Scientist: The target is the HTH-type transcriptional repressor CzrA from Arachnia: MDGVPAARISDYEPVSALFKALANPVRAAIVHLLSDRERTVGQLVEALGLPQPLVSQHLRVLRGALMVATRRQGQEIWYSVCDQHVAHILGDAMKHTQEGKHDHDH

The starting minibinder is: SRIERLRAVEEELLALVDEYFASGGGSAEDVVERIRRRLAEIGDDDEEFYADLAQLLNQGSPENVRQFVRLYMESLIEQAEQ

Backbone model:
């Protein structure tokens, strides 16, 4: 006990769910785009270059995983990231994959 | 289990999508109706999904349609897990 901290596995379920929700390139891109500001579905569609039904369905997955929240303003629904730490984790993961790529290329 | 059944349904729907594109893009309405019947057998009925599916089939991107179907089924599986 003294040399090894105790760990409750259930404490890791929320972070596991976070990574499961991000295990898709489109969803990772959506979370990244939402990291600096709120956006509407139309803005995400424009940024991703994907059909609106596909973007909307990805957002439903993220919302069901409690990764994004919505706010109604006027006629628009605005999406945001629920947890600001996700943006940093995603950014670090992207940086890691690029460093690994450069290390093995060439 | 219900999750295993939903995963089997997902495989069936993806096969219908693959058949559509392999046939050179036959009738989008026909494949949507076949998918609707299969989902109705498991108690699912979402008119917005079928309208969106038809739109994506007519746009002719197999990967987009497959992803859309997988995502829809993932949402049903997650609802069943709750």
């Amino acid at each position: 006990m003294d040399g090894v901290p105790a760990a409750r596995i259930s404490d890791y379920e929320p972070v596991s769910a976070l990574f499961k929700a991000l295990a898709n390139p489109v969803r990772a891109a959506i979370v990244h785009l939402l990291s600096d500001r709120e956006r509407t579905v139309g803005q995400l569609v424009e940024a991703l270059g994907l059909p609106q039904p596909l973007v909307s369905q990805h957002l439903r997955v993220l919302r069901g995983a409690l990764m994004v929240a919505t706010r109604r303003q006027g006629q628009e629904i605005w999406y945001s990231v629920c947890d600001q730490h996700v943006a940093h984790i995603l950014g670090d993961a992207m940086k890691h994959t690029q460093e690994g790529k450069h290390d093995h290329d060439h | 289990s219900r999750i295993e059944r939903l995963r089997a349904v997902e495989e069936e729907l993806l096969a219908l999508v693959d058949e559509y594109f392999a046939s050179g893009g036959g009738s989008a309405e026909d494949v949507v109706e076949r998918i609707r019947r299969r989902l109705a057998e498991i108690g699912d009925d979402d008119e917005e999904f079928y309208a969106d599916l038809a739109q994506l089939l007519n746009q002719g991107s197999p990967e987009n349609v497959r992803q859309f179907v997988r995502l829809y089924m993932e949402s049903l599986i997650e609802q069943a897990e709750q």

Colleague: All structures and binding effects here are predicted by computation, not measured in a laboratory.

Scientist: The first candidate is p.Leu71His. In binder helix 4, Leu71 rests against the target's Gln57 and His58. Is this a stronger binder than the starting design?

Colleague: No, it is predicted to be weaker. No reliable bound arrangement emerges, but a polar ring may be a poor substitute for leucine's nonpolar surface.

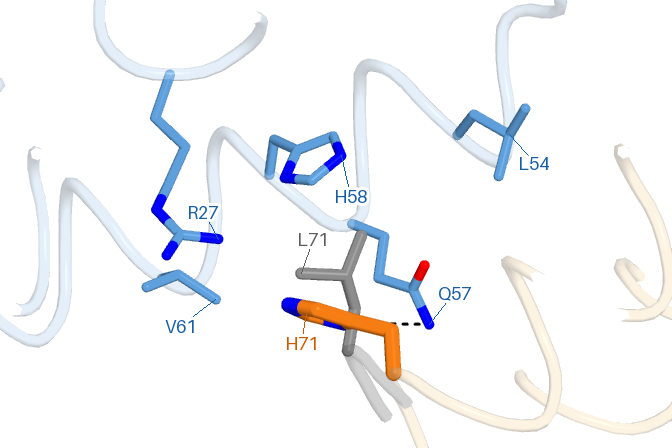
The p.Leu71His edit, with the old side chain gray, the new one orange, and target residues Arg27, Leu54, Gln57, His58 and Val61 blue. The close-ups each come from a single predicted structure, whose polar contacts are dashed; the text counts only contacts that most of the models share.

Scientist: Phe68, also in binder helix 4, contacts the target's Pro53, Leu54 and Gln57. If the binder carried p.Phe68Pro, would binding get stronger?

Colleague: No, it is expected to weaken, and the binder's placement becomes uncertain. Proline probably both distorts the helix and covers less of the target.

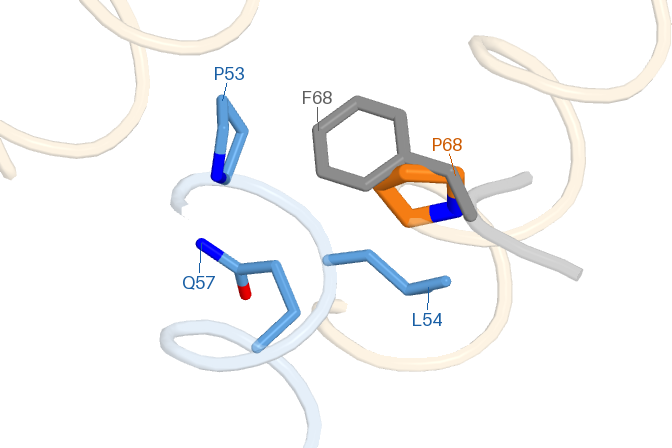
The p.Phe68Pro edit beside target Pro53, Leu54 and Gln57.

Scientist: I need a binder at least as good as the running best. Does p.Leu56Arg clear that bar? Leu56, in binder helix 3, lies against target Pro51 and Pro53.

Colleague: No, its predicted binding falls short. The new contacts are unresolved, though a long, charged side chain seems ill suited to two nonpolar proline rings.

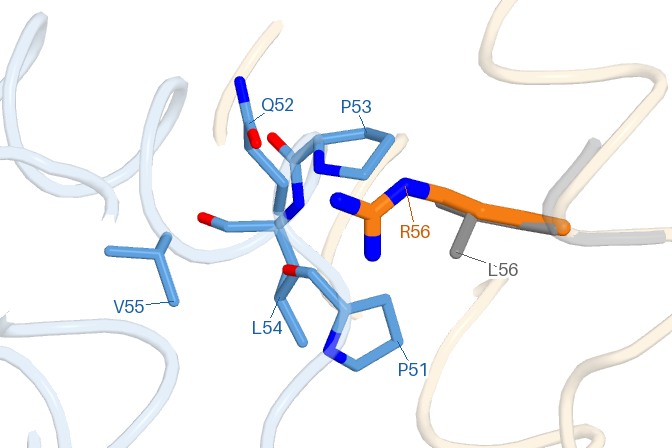
The p.Leu56Arg variant laid onto the earlier design's pose, with target Pro51, Pro53 and Leu54.

Scientist: Asp52, in binder helix 3, contacts target Pro53. Does binding get worse or better with p.Asp52Thr?

Colleague: Worse, the prediction suggests, with no dependable pose. Threonine branches close to the backbone, which may unsettle the helix here.

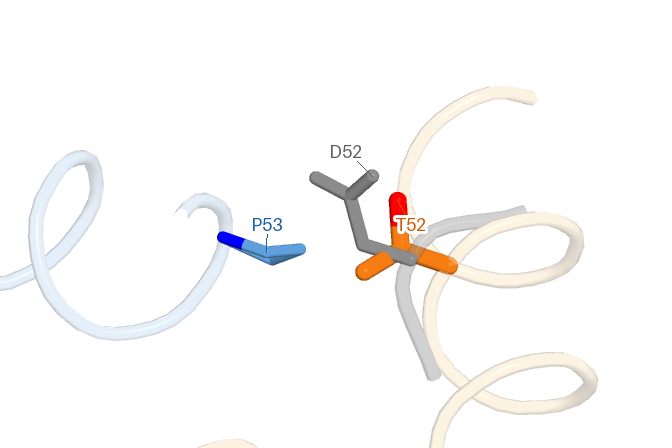
The p.Asp52Thr edit next to target Pro53.

Scientist: Back at the binder's Leu71, against target Gln57 and His58, does binding rise after p.Leu71Tyr?

Colleague: No, computed binding falls. The complex is too uncertain to show contacts, but tyrosine may be too bulky for the space leucine occupies.

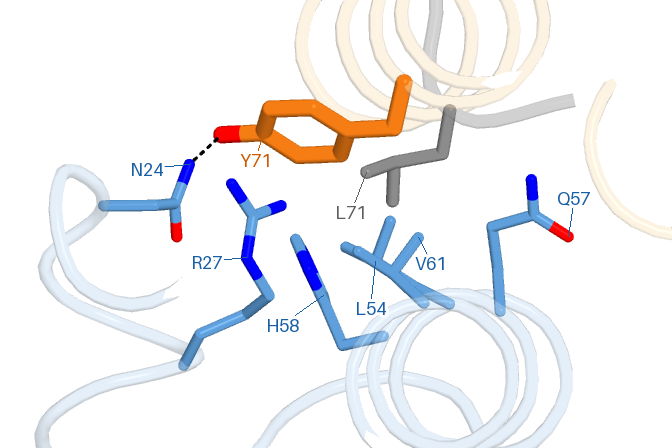
The p.Leu71Tyr edit among target Asn24, Arg27, Gln57 and His58.

Scientist: Gln59, in binder helix 3, only grazes target Pro51. What is the predicted effect of p.Gln59Phe on binding?

Colleague: None. The phenylalanine finds no lasting contact, although binder Asn64 gains one with target Pro51. Position 59 seems peripheral, and the starting design remains the running best.

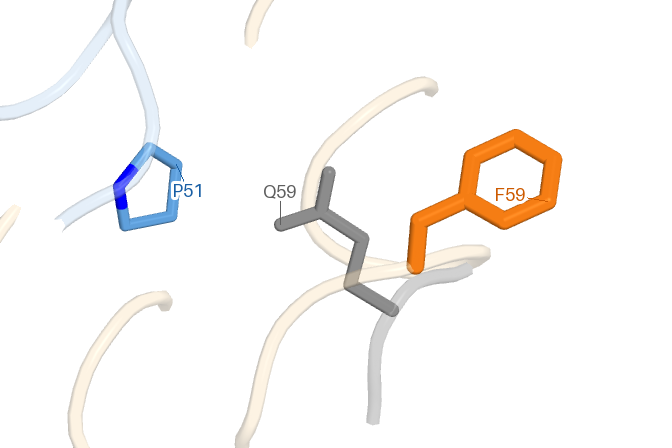
The p.Gln59Phe edit with target Pro51.

Scientist: The edit p.Leu56Glu puts an acid in place of the leucine on target Pro51 and Pro53. Is this candidate stronger than the running best?

Colleague: No, it is modelled as weaker, with no clear placement. Both charges fare poorly here, suggesting that the patch prefers a nonpolar partner.

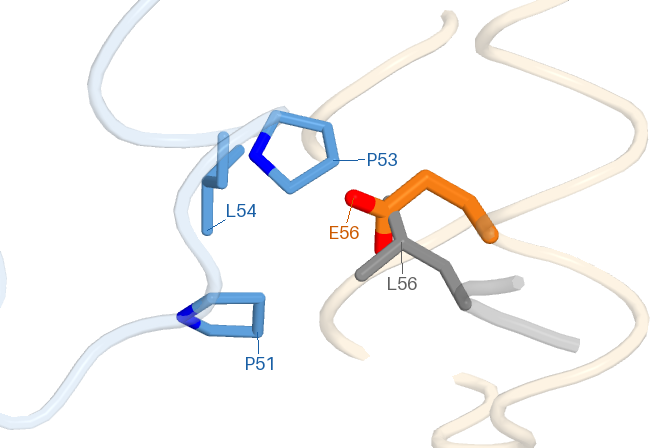
The p.Leu56Glu edit beside target Pro51, Pro53 and Leu54.

Scientist: If the binder carried p.Leu56Tyr, replacing the same leucine on those prolines, would binding strengthen?

Colleague: No, it is predicted to weaken. There is no trustworthy pose to inspect, but avoiding charge appears insufficient. Leucine's size and shape probably matter too.

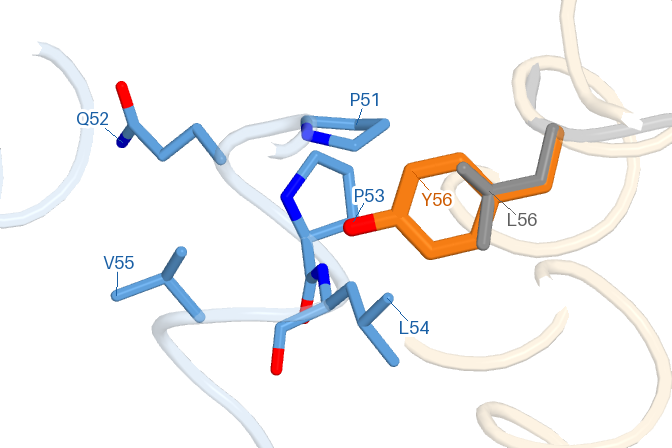
The p.Leu56Tyr variant laid onto the earlier design's pose, with target Pro51, Pro53 and Leu54.

Scientist: Next is p.Val31Thr + p.Asp44Ile + p.Gln55Thr. The binder's Val31, in helix 2, and Asp44, in a loop, have no steady target contact, while Gln55, in helix 3, meets target Pro53. Does this candidate at least match the running best?

Colleague: Yes, it is predicted to surpass it, and all three edits carry forward. Binder Thr55 keeps the contact with target Pro53, and the other two still make no stable contact. The contacts don't explain the gain, and no single edit can take the credit.

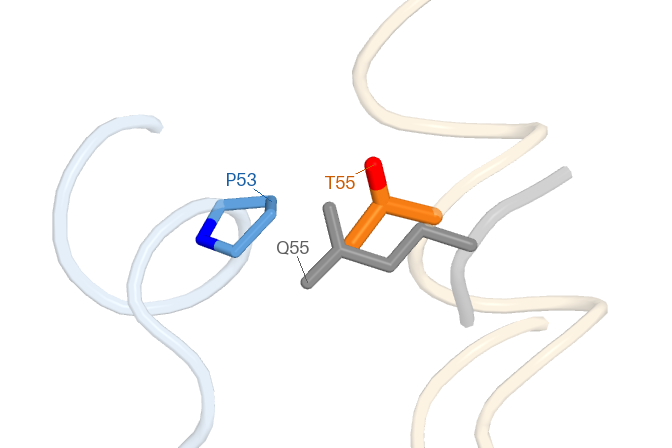
The p.Gln55Thr edit beside target Pro53.

Scientist: Ala8, in binder helix 1, sits away from the target. Is binding worse or better with p.Ala8Arg?

Colleague: Most likely neither, by the prediction. Arginine makes no steady contact either, presumably because it is too distant, and the edit is not kept.

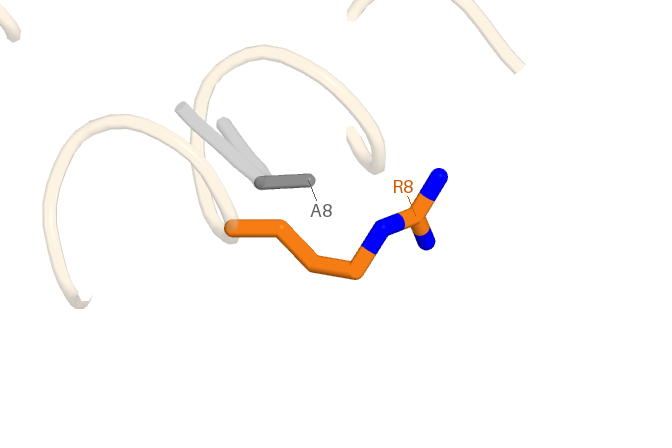
The p.Ala8Arg edit, with no target residue close enough to draw.

Scientist: The binder's loop residue Asp46 forms a salt bridge with target Arg60. Does binding rise after p.Asp46Ser?

Colleague: No, computed binding stays about level. Serine loses the contact, but binder Glu48 takes up a salt bridge with that arginine, which may compensate. The running best keeps Asp46.

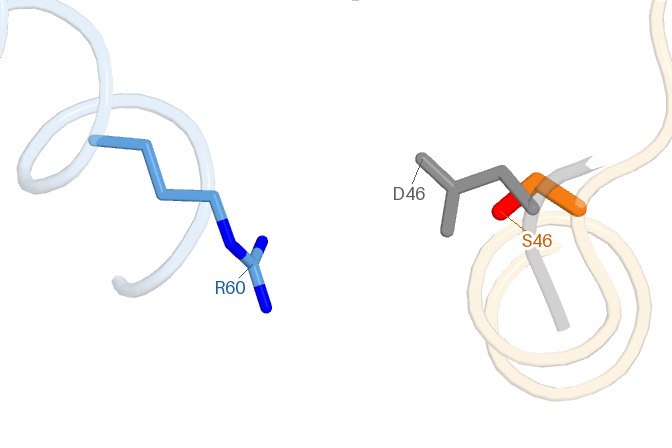
The p.Asp46Ser edit with target Arg60.

Scientist: Now p.Leu71Tyr comes up on the updated running best, where the leucine still contacts target Gln57 and His58. What is the predicted binding consequence?

Colleague: Decline. Again the binder has no convincing placement, so the three retained edits apparently do not help it accommodate the larger ring.

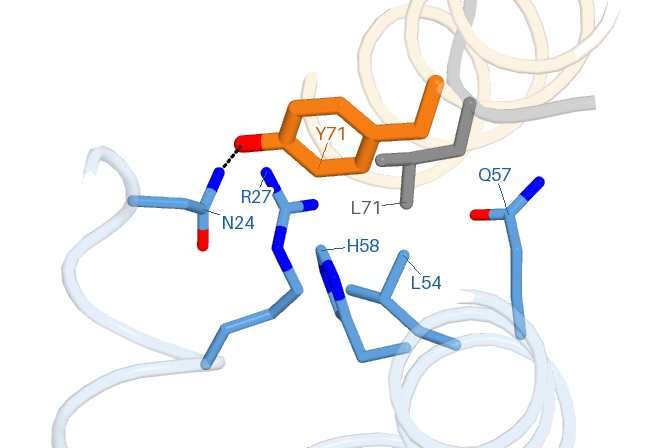
The p.Leu71Tyr edit with target Asn24, Arg27, Leu54, Gln57 and His58.

Scientist: Is p.Leu71Met, replacing that same leucine against target Gln57 and His58, a stronger binder than the running best?

Colleague: No, it is expected to be weaker, and its pose is uncertain. Methionine is nonpolar but unbranched and flexible. Together with histidine and tyrosine, it suggests that the site favors leucine's particular shape.

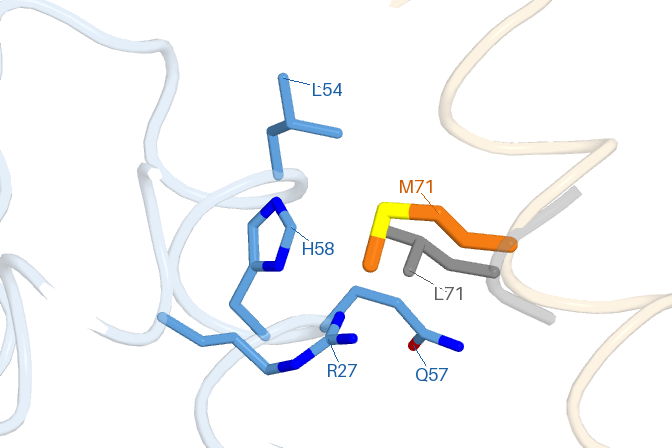
The p.Leu71Met edit among target Arg27, Leu54, Gln57 and His58.

Scientist: The binder's Phe68 still lies across target Pro53, Leu54 and Gln57. Would p.Phe68Leu make binding stronger?

Colleague: Yes, much stronger in the prediction, and this becomes the running best. Leu68 keeps target Leu54 and Gln57 but gives up Pro53. Binder Leu56 now reaches target Leu54, and binder Glu48 settles against target Arg60. The smaller side chain may let the surfaces fit more closely while, unlike proline, preserving the helix.

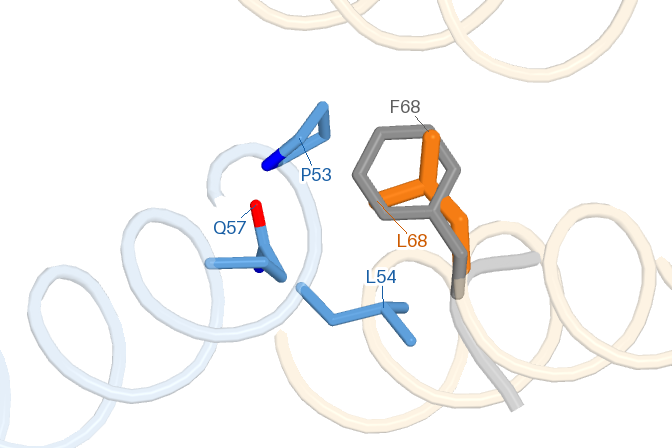
The p.Phe68Leu edit beside target Pro53, Leu54 and Gln57.

Scientist: Ser75, in binder helix 4, just brushes target Gln57 and Val61. Is p.Ser75Asp at least as good as the running best?

Colleague: Yes, its modelled binding is better, so it carries forward. Asp75 rests against target Val61, while binder Leu71 loses contact with target Gln57. The negative charge may suit the nearby target Arg60, although no salt bridge between them appears.

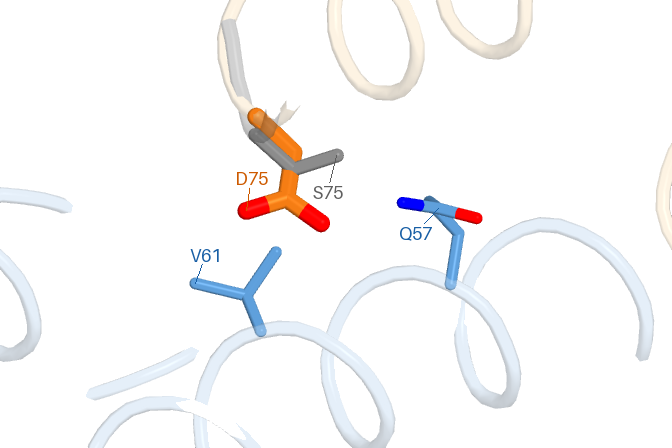
The p.Ser75Asp edit with target Gln57 and Val61.

Scientist: Consider p.Phe49Leu + p.Leu68Val + p.Tyr72Trp. Phe49, in binder helix 3, skims target Arg60. In binder helix 4, Leu68 contacts target Leu54 and Gln57, and Tyr72 meets that same glutamine. Does binding get worse or better?

Colleague: Far worse, by the prediction, with no credible bound arrangement. Valine may be too short or tryptophan too large, but the effects of the three edits cannot be separated.

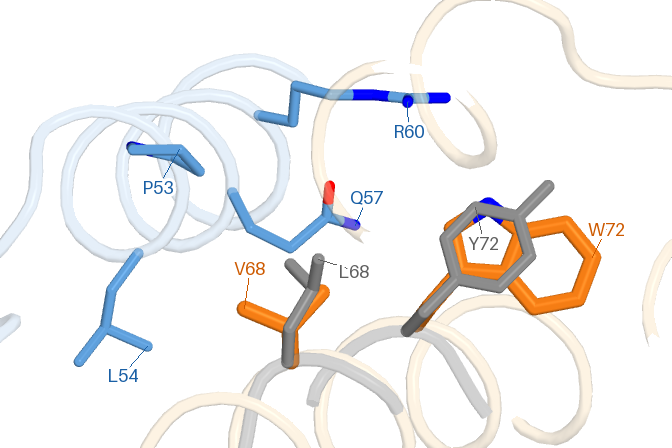
The p.Leu68Val + p.Tyr72Trp edits with target Pro53, Leu54, Gln57 and Arg60.

Scientist: The binder's Asp75 sits against target Val61. Does binding rise after p.Asp75Leu?

Colleague: No, predicted binding falls. Leu75 touches target Arg60 as well as Val61, and binder Leu71 regains target Gln57, but binder Glu78 loses its salt bridge to target Lys20. Complementary charge may matter more here than added packing, so aspartate stays.

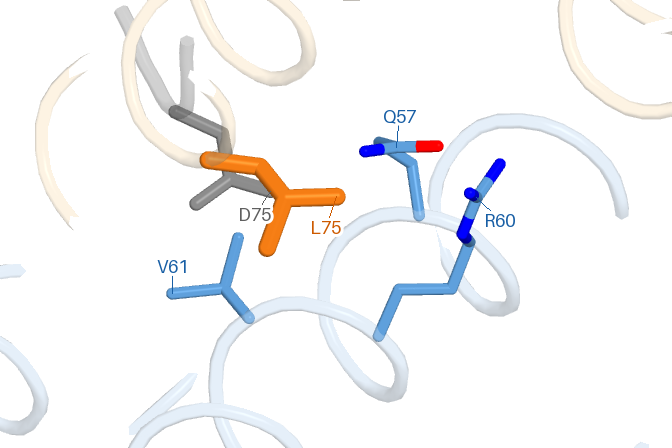
The p.Asp75Leu edit beside target Gln57, Arg60 and Val61.

Scientist: Glu81, in binder helix 4, makes only glancing contact with target Lys20. What is the expected effect of p.Glu81Gln on binding?

Colleague: None. Glutamine holds no steady contact, which suggests that the original one contributes little. The edit is not kept.

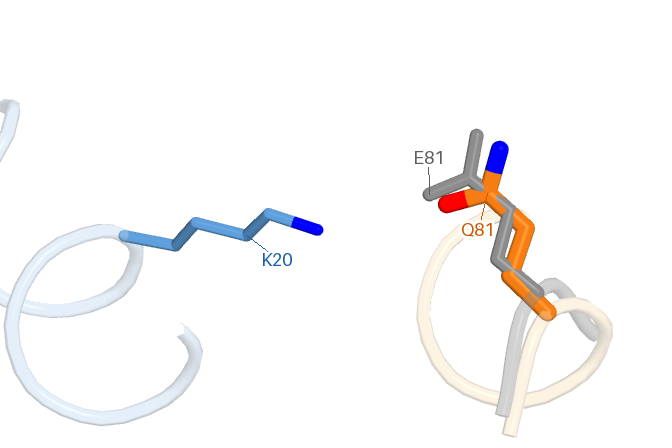
The p.Glu81Gln edit with target Lys20.

Scientist: Which design is best overall?

Colleague: The one carrying p.Val31Thr + p.Asp44Ile + p.Gln55Thr + p.Phe68Leu + p.Ser75Asp. It is predicted to bind far better than the start, with a confidently modelled interface.

Its sequence is: SRIERLRAVEEELLALVDEYFASGGGSAEDTVERIRRRLAEIGIDDEEFYADLATLLNQGSPENVRQLVRLYMEDLIEQAEQ

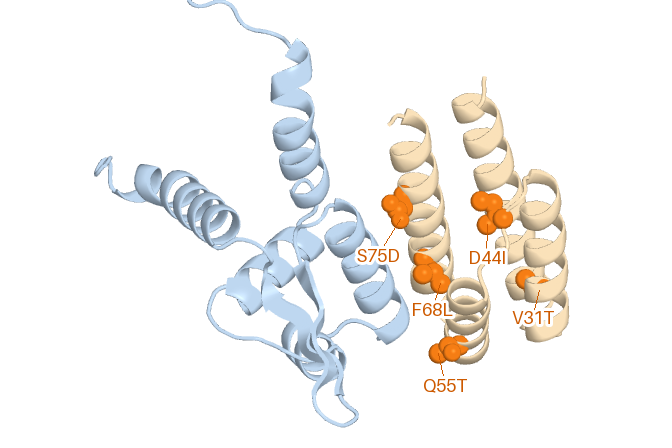
The final complex, with the target pale blue, the binder pale orange, and side chains that differ from the start as orange spheres.

Scientist: What does this target want from a binder?

Colleague: The predictions favor leucines at the center of the interface: binder Leu56 on target Pro51, Pro53 and Leu54, binder Leu68 on target Leu54 and Gln57, and binder Leu71 on target His58. Around them, the binder's Asp52 and Thr55 meet target Pro53, its Asn64 and Gln67 meet target Leu54, and its Tyr72 meets target Gln57.

At the edges they favor acidic side chains: binder Asp75 beside target Val61, binder Glu78 paired with target Lys20, and binder Asp46 or Glu48 paired with target Arg60.

On the binder, they argue against charge or tyrosine at 56, proline or the original phenylalanine at 68, threonine at 52 and leucine at 75. At 71 they disfavor histidine, tyrosine and even methionine, so shape seems to count as much as nonpolar character.